# Mutating a nanobody against a polymer-forming cytoskeletal protein

The binder covers a sheet of strands where exposed isoleucines lie among charged side chains, together with a stretch near the target's N-terminus. The target is a polymer-forming cytoskeletal protein from Desulfuromonadales, and the binder is a nanobody. All structures and binding effects here are model predictions, so experiments might show something different.

Target sequence: MGRKEKKSSPKDTSIQSGEIRAFLGEGSKFEGTLVFDDIVRMDGHFQGSVTSTDTLIAGHSAQIQADIKVGTLILSGSFKGTIEARNKVELRAPAVVEGTIQTPVLVVEEGVVLNSSITMPTGQADFAGTAGATE

Starting binder: EVQLVESGGGLVQPGGSLRLSCAASGFTSDDYADHWVRQAPGKGLEWIGRILDEYALKYAPSLKSLVTISRDNSKNTLYLQMNSLRAEDTATYYCVRIDFLDGGGSLVHWGQGTTVTVSS

Structure prediction before any mutation:
């Protein structure tokens, strides 16, 4: 048997889901509405609103002034506004956060500046009309 | 330097269960998501699911009731539990780590794969 044609190496392409769907690079500026259903990374300036069933990752260079409704937020940059997370908010140094946070799980690293009111939903009541009706 | 190594594949009878492992080493990134992907003989790649952490899991809708992805960070090991296996689950299973770079972009790392054969 001769040397067979190597099938395409599993490379850094062709994965259907789980890729970064969009990113806002350092130095860029966006104002508007961002809606997505996978992972977005943001390192630039954003003003407006964000809605997702999944994850927003905001790096240390991100400057965000927005109303955010996501599954999970991982934030190292500066933020002012409202955050509603279905699953978790994770704040990493050197994050600076002002405004309001509603999340069932909050993780805060040493060195974060947190000047926010925080509400942690009790059990399933906040999710009864959308996803939280399951036992 | 960085490495993902799958293990736990083999021959299993229909209706059986199997847990695959993926050991990660050499990685220094704090922002990543781990994926399971499979390729049946003669077919394209099929995404199974991914885990960013235990609060951010996502599965292919067709496999959601049959598989469970978990990760043990103390062992740097990703797991795929598969139940009620059928012949169509015969495939090479790969773990894939996507590192989300500061400043934008991503790096995709693939393991070498582990083969599961479901046959009576």
């Amino acid at each position: 048997m001769g040397r067979k044609e190597k099938k395409s190496s599993p490379k850094d392409t062709s994965i259907q889901s789980g890729e970064i769907r969009a990113f806002l690079g350092e130095g860029s500026k966006f104002e508007g509405t961002l809606v997505f259903d996978d992972i977005v990374r943001m390192d630039g300036h954003f003003q407006g609103s964000v809605t997702s069933t999944d994850t927003l990752i905001a790096g240390h260079s991100a400057q965000i002034q927005a109303d955010i409704k996501v599954g999970t937020l991982i934030l190292s940059g500066s933020f002012k506004g409202t955050i509603e997370a279905r699953n978790k908010v994770e704040l990493r140094a050197p994050a600076v956060v002002e405004g309001t946070i509603q999340t069932p799980v909050l993780v805060v690293e040493e060195g974060v500046v947190l000047n926010s009111s925080i509400t942690m939903p009790t059990g399933q009541a906040d999710f009864a009309g959308t996803a939280g009706a399951t036992e | 330097e960085v490495q993902l190594v799958e293990s736990g594949g083999g021959l299993v009878q229909p209706g059986g269960s199997l847990r695959l492992s993926c050991a990660a080493s050499g990685f220094t990134s704090d922002d990543y998501a781990d994926h399971w992907v499979r390729q049946a003989p003669g077919k394209g790649l099929e995404w199974i699911g991914r885990i960013l952490d235990e609060y951010a899991l996502k599965y292919a809708p067709s496999l959601k009731s049959l598989v469970t992805i978990s990760r043990d960070n103390s062992k740097n090991t990703l797991y795929l539990q598969m139940n009620s296996l059928r012949a169509e689950d015969t495939a090479t299973y790969y773990c894939v780590r996507i590192d989300f770079l500061d400043g934008g972009g991503s790096l995709v790392h693939w393991g070498q794969g582990t083969t599961v054969t479901v046959s009576s």

Numbering runs sequentially along each chain, without an antibody scheme. Each round mutates the template, meaning the best binder so far. Residues belong to the binder unless marked as the target's.

## Round 1: Val108Glu

Val108 in CDR3 has no steady target contact. Is Val108Glu tolerated without loss of affinity?

Result: Yes, and predicted affinity even improves, so this becomes the template. Glu108 only grazes target Pro10 and Ile15, which does not explain the gain.

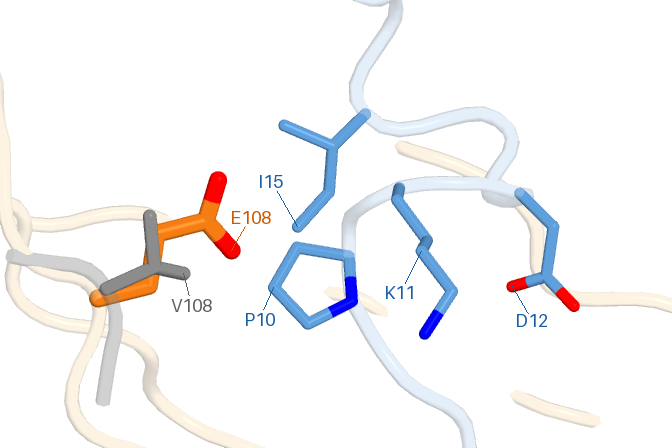
Val108Glu is shown near target Pro10 and Ile15, with the old side chain gray, the new one orange and target residues blue. These views use one predicted model apiece and draw its polar contacts as dashes; the description keeps to bonds found in a majority of the models.

## Round 2: Asp31Asn

Asp31 in CDR1 forms salt bridges with target Arg41 and Arg92. If the template acquires Asp31Asn, which way does binding move?

Result: Downward, the model predicts, and the template stays. Asn31 manages only a hydrogen bond to target Arg92, suggesting that negative charge matters here.

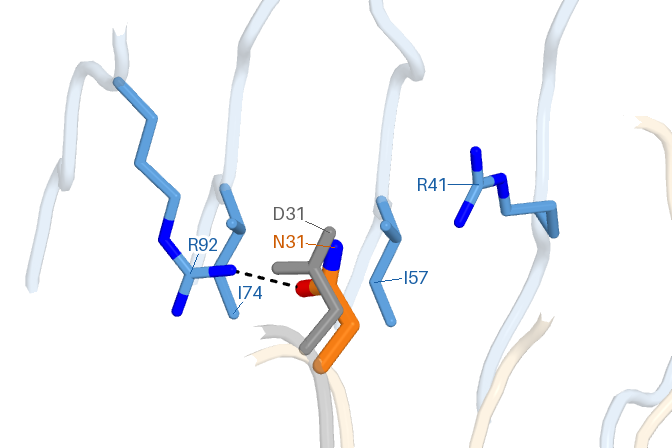
Asp31Asn is shown with target Arg41 and Arg92.

## Round 3: Leu52Phe and Ala56Ser

In CDR2, Leu52 rests against target Ile39 and Thr55, while Ala56 brushes target Thr55 and Thr72. How does this double variant fare against the template?

Result: It fares better in the prediction and becomes the template. Phe52 additionally reaches target Ile57 and Ile74, and Ser56 hydrogen-bonds to target Asp54. The pose shifts, costing Asp53 its salt bridge to target Lys88. Fuller hydrophobic packing plausibly helps, though either mutation could be responsible.

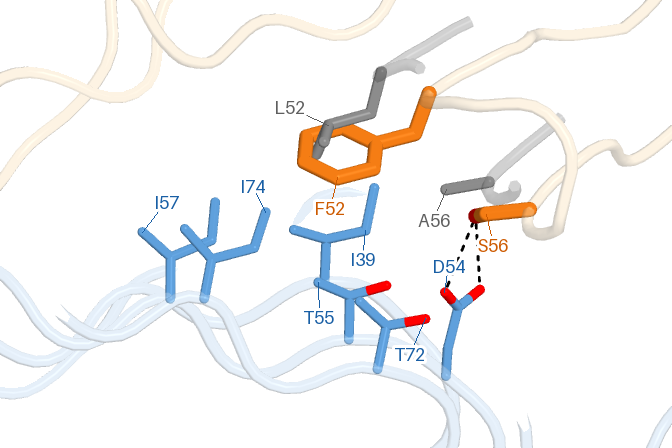
Leu52Phe and Ala56Ser appear with target Ile39, Asp54, Ile57 and Ile74.

## Round 4: Phe52Asn

Phe52 covers target Ile39, Thr55, Ile57 and Ile74. What would you expect Phe52Asn to do to binding strength?

Result: It greatly weakens predicted binding and is dropped. The model finds no reliable placement for the binder. A small polar amide probably cannot cover this greasy patch.

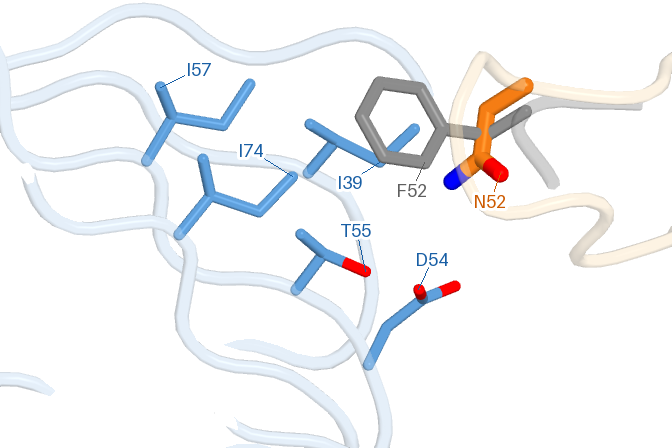
Phe52Asn is laid onto the template's pose beside target Ile39, Ile57 and Ile74.

## Round 5: Phe52Trp

Phe52 still sits on those four target residues. Does Phe52Trp make the binder less effective?

Result: Yes, it is predicted to be less effective, so Phe52 stays. Trp52 keeps all four contacts and hydrogen-bonds to target Thr55, but the binder shifts and Asp31 leaves target Ile57. The larger ring may be too bulky.

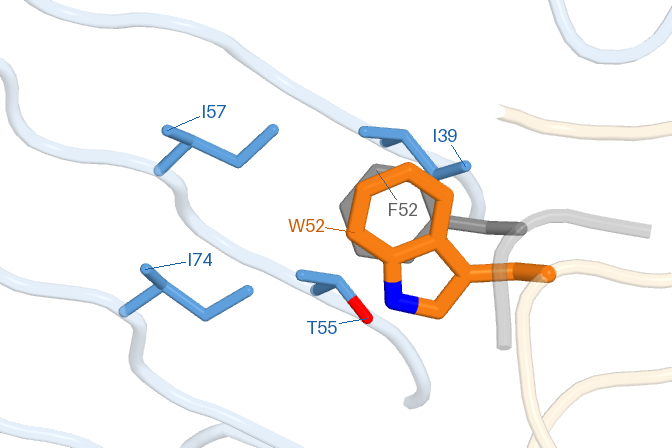
Phe52Trp appears with target Ile39, Thr55, Ile57 and Ile74.

## Round 6: Phe52His and Gly104Tyr

Phe52 spans the isoleucine patch, and the Gly104 backbone in CDR3 hydrogen-bonds to target Asp43. Does this variant hold on as well as before?

Result: No, it holds on far less well in the model and is discarded. In a shifted pose, His52 retains only target Ile39, and Tyr104 loses the hydrogen bond. Either loss could contribute.

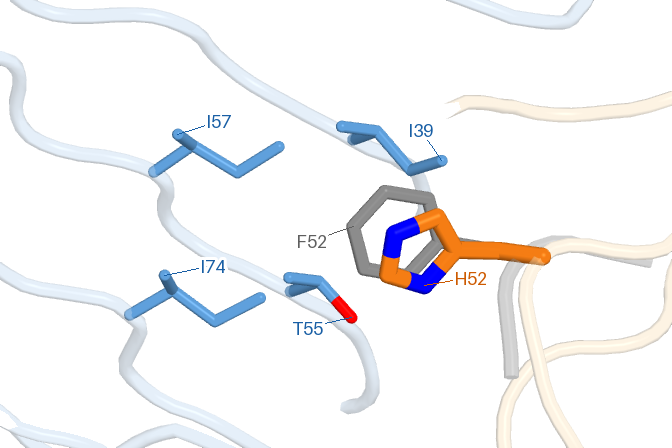
Phe52His is shown with target Ile39, Thr55, Ile57 and Ile74.

## Round 7: Arg50Tyr, Leu101Asp, Asp102Pro and Gly104Tyr

Arg50 in CDR2 pairs with target Asp38 and Asp54. In CDR3, Leu101 and Asp102 bond to target Arg41, Asp102 also to target His60, and Gly104 to target Asp43. Are these mutations tolerated without loss of affinity?

Result: No, predicted affinity falls, and the template stands. The binder shifts, and Tyr50 trades salt bridges for packing and a hydrogen bond to target Asp54. The mutated CDR3 residues lose their bonds, a plausible but unisolated cause.

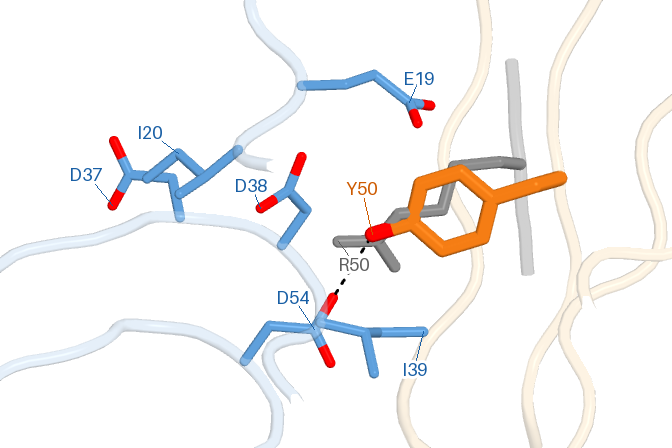
Arg50Tyr appears with target Asp38, Ile39 and Asp54.

## Round 8: Glu54Ile and Asp102Tyr

Glu54 in CDR2 has no steady partner. Asp102 engages target Arg41 and His60, close to the like-charged target Asp43. With both mutations, which way would binding move?

Result: Probably nowhere; the prediction stays flat, and neither is kept. Ile54 remains free, while Tyr102 lies against target Asp43, His60 and Ser61 and hydrogen-bonds to target Glu26. This may offset the salt bridge and neighboring backbone bonds lost as the pose shifts.

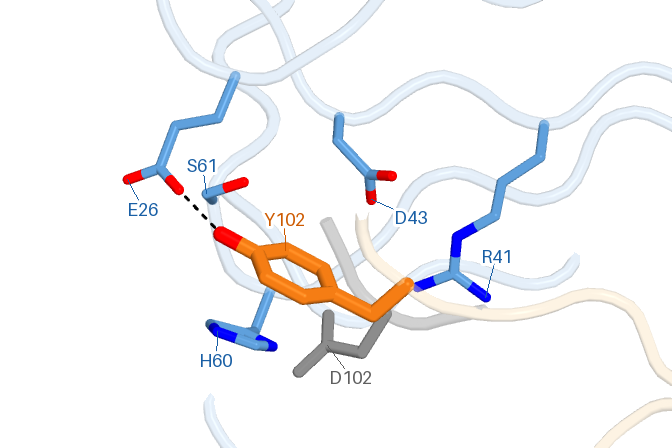
Asp102Tyr is shown with target Glu26, Arg41, Asp43 and His60.

## Round 9: Ser56His and Ile98Pro

Ser56 hydrogen-bonds to target Asp54, while Ile98 in CDR3 makes no lasting contact. How does this variant compare with the template?

Result: It fares far worse in the model, with no dependable bound arrangement, and is dropped. Proline might distort CDR3, or histidine might crowd the interface.

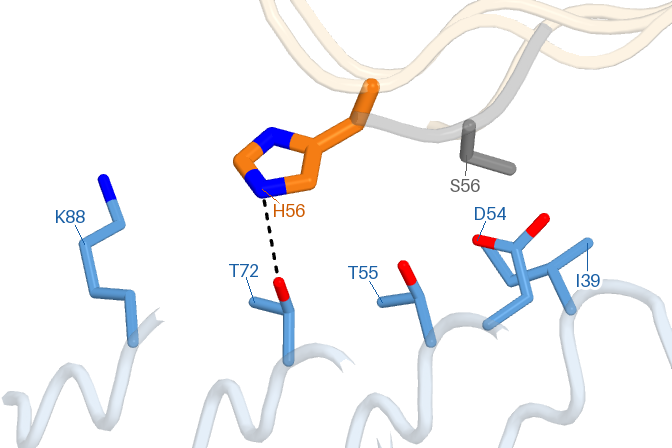
Ser56His appears with target Asp54, Thr55 and Thr72.

## Round 10: Arg50Met and Leu57Val

Arg50 bridges target Asp38 and Asp54 and touches target Ile39; Leu57 in CDR2 lacks a steady partner. What would you expect these mutations to do to binding?

Result: Probably nothing; predicted binding is about level, and the template stays. Met50 loses both salt bridges and Val57 remains free. In the shifted pose, Lys58 pairs with both aspartates, apparently compensating.

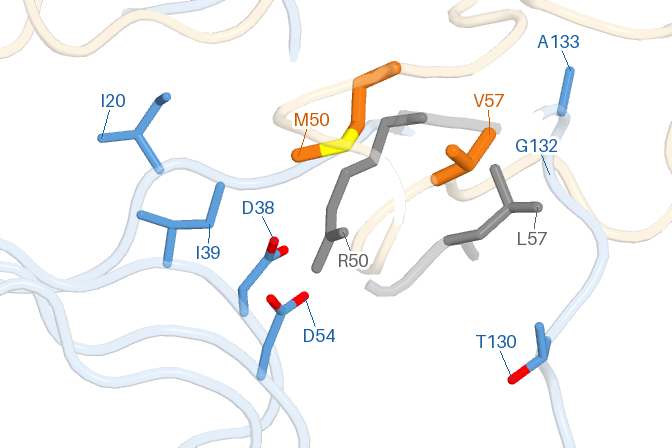
Arg50Met and Leu57Val appear with target Asp38, Ile39 and Asp54.

## Round 11: Tyr55Phe and Glu108Arg

Tyr55 in CDR2 leans on target Asn87 and Lys88, while Glu108 now grazes target Lys4. Do these mutations render the binder less effective?

Result: No, it is modelled as about equally effective, and neither is kept. Arg108 gains target Ile15 and a salt bridge to target Glu19. The pose shifts, Phe55 loses target Lys88 and framework Trp110 loses target Ile15, so the changes may cancel.

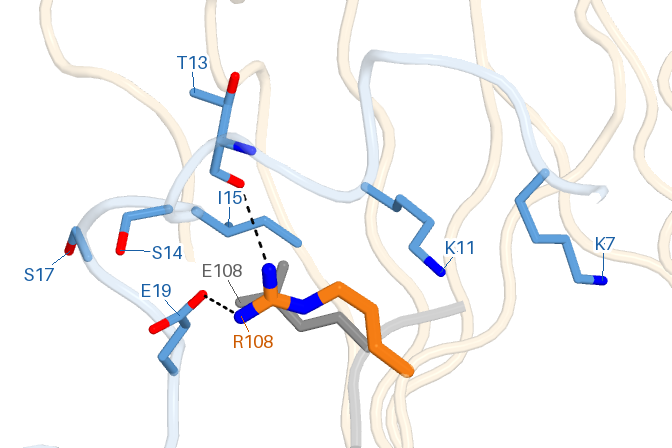
Glu108Arg is shown with target Ile15 and Glu19.

## Round 12: Lys58His and Ser106Trp

Lys58 in CDR2 pairs with target Glu19 and bonds to the backbone of target Asp37. Ser106 in CDR3 has no steady contact. Does this variant still hold on as well?

Result: Yes, about as well by prediction, and the template is unchanged. His58 hydrogen-bonds to target Asp54 and Trp106 rests on target Arg21, perhaps replacing what is lost.

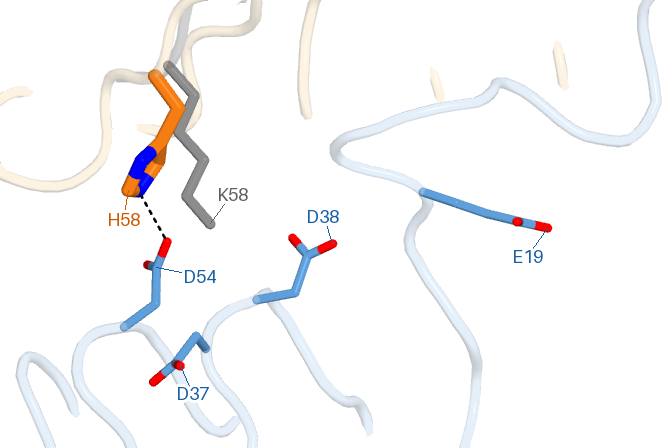
Lys58His appears with target Glu19, Asp37 and Asp54.

## Round 13: Leu57Ile, Lys58Arg, Asp102Glu and Gly105Pro

Leu57 lacks a partner, Lys58 meets target Glu19 and Asp37, Asp102 engages target Arg41 and His60, and Gly105 brushes target Phe23. Are these mutations tolerated without loss of affinity?

Result: Yes, and computed affinity even improves, making this the template. Arg58 swaps target Glu19 for target Asp54. Glu102 keeps its predecessor's bonds, nestles against target Arg41, Gly59 and His60, and adds a hydrogen bond to that histidine's backbone. Binder Ile57 and Pro105 make no steady contact. As the pose shifts, framework Tyr94 meets target Pro10 and Val96 meets target Ile15. Glutamate's longer reach may help, but no mutation is isolated.

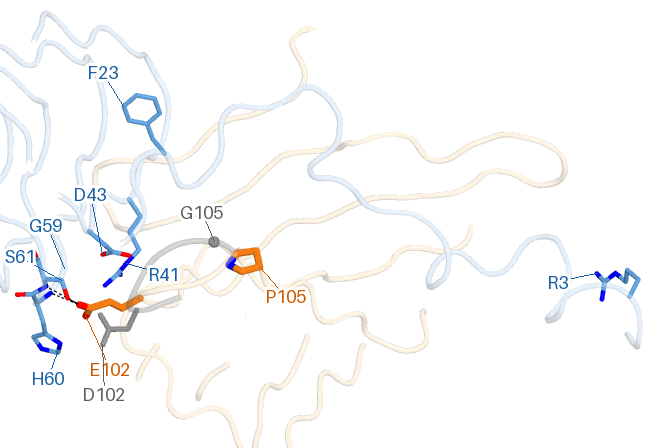
Asp102Glu and Gly105Pro appear with target Phe23, Arg41, Gly59 and His60.

## Round 14: His35Phe and Ile98Arg

His35 in CDR1 and Ile98 now both press against target Ile15. If the template acquires these mutations, which way does binding move?

Result: Downward, according to the model, so neither is kept. Both positions release target Ile15, Arg98 merely skims target Glu19, and the Tyr94 and Val96 contacts disappear. The grip on the target's N-terminal stretch probably loosens.

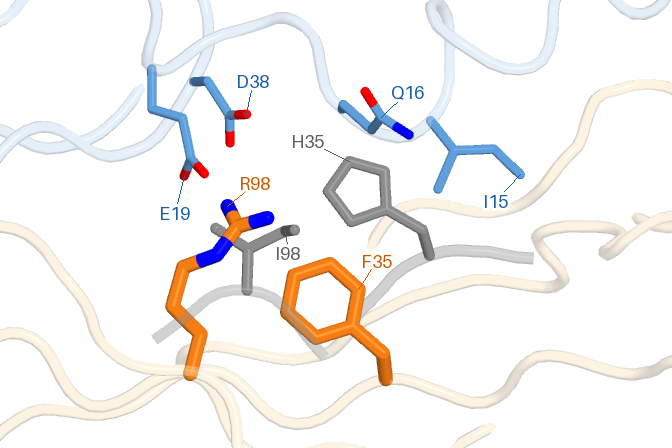
Ile98Arg and His35Phe are shown with target Ile15 and Glu19.

## Round 15: Phe100Leu and Ser106Gly

Phe100 in CDR3 covers target Ile39 and Ile57, its backbone bonding to target Arg41. Ser106 grazes target Gln16. How does this variant fare?

Result: It fares worse in the prediction and is dropped. Leu100 preserves those contacts and adds target Ile20, while Gly106 has no partner. The cost may be indirect, since Glu102 loses its salt bridge to target Arg41 and Gly103 its backbone bond to target Asp43.

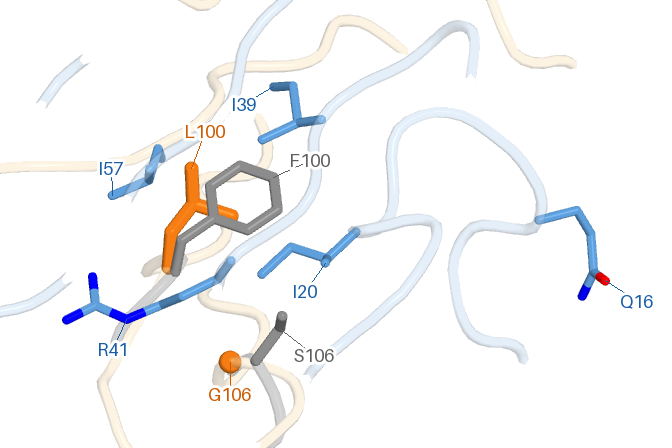
Phe100Leu and Ser106Gly appear with target Gln16, Ile39, Arg41 and Ile57.

## Round 16: Asp31Ala, His35Phe, Tyr55Ile and Ser106Met

Asp31 contacts target Arg92 and Ile57, His35 touches target Ile15, Tyr55 meets target Asn87 and Lys88, and Ser106 skims target Gln16. What would you expect these mutations to do to binding?

Result: They sharply weaken predicted binding, and the template stands. Ala31 loses the salt bridge and Ile55 loses target Lys88, although Phe35 keeps target Ile15 and Met106 gains target Ile20. Removing Asp31's charge may contribute, as in round 2, even though Asp30 now pairs with target Arg92.

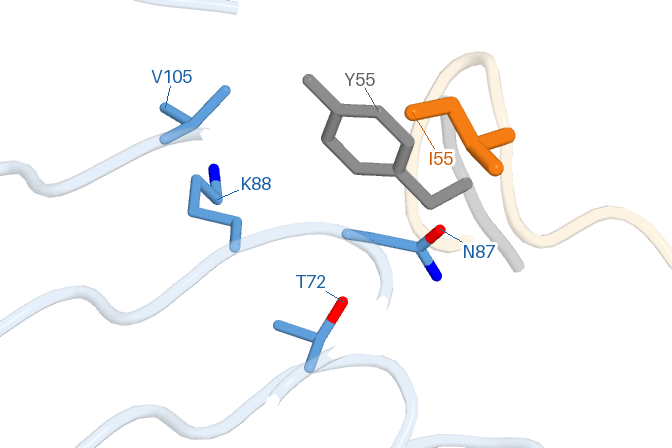
Tyr55Ile is shown with target Asn87, Lys88 and Val105.

## Round 17: Arg50Lys

Arg50 forms salt bridges with target Asp38 and Asp54. Does Arg50Lys render the binder less effective?

Result: Yes, it is predicted to be less effective, so Arg50 stays. Lys50 reaches only target Asp38. Arginine's broad charged tip probably spans both acids better, and unlike in round 10, no new contact compensates.

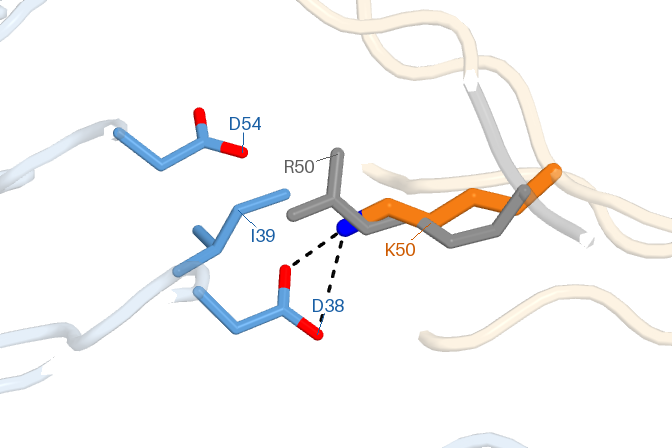
Arg50Lys appears with target Asp38, Ile39 and Asp54.

## What this target wants

The best design comes from round 13 and is predicted to bind far better than the start, with a confidently modelled interface. It carries Leu52Phe, Ala56Ser, Leu57Ile, Lys58Arg, Asp102Glu, Gly105Pro and Val108Glu.

Final binder: EVQLVESGGGLVQPGGSLRLSCAASGFTSDDYADHWVRQAPGKGLEWIGRIFDEYSIRYAPSLKSLVTISRDNSKNTLYLQMNSLRAEDTATYYCVRIDFLEGGPSLEHWGQGTTVTVSS

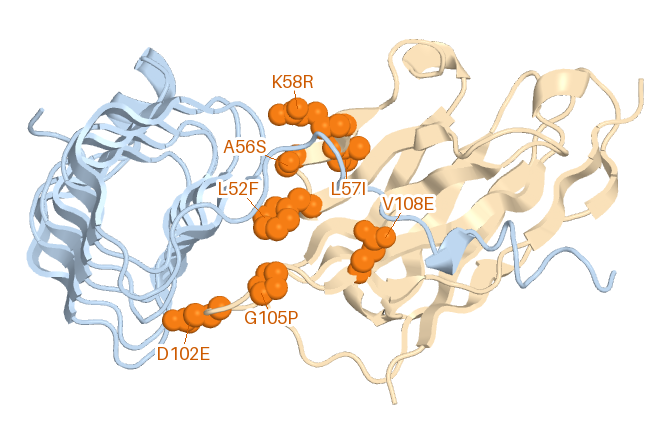
The final complex shows the target in pale blue, the binder in pale orange and the mutated side chains as orange spheres.

The predictions favor phenylalanines at binder positions 52 and 100 over the target's isoleucine patch, with the clearest evidence at 52. Around them they favor complementary charges: Asp31 for target Arg92, Glu102 for target Arg41, and Arg50 and Arg58 for the target's Asp38 and Asp54 pair. His35, Val96, Ile98 and Trp110 enclose target Ile15, while Glu108 hydrogen-bonds to the same stretch.

The predictions argue against polar or oversized side chains at 52, neutralizing Asp31, and loosening the packing around target Ile15. Giving up salt bridges at 50 or 102 appears affordable only when other contacts replace them.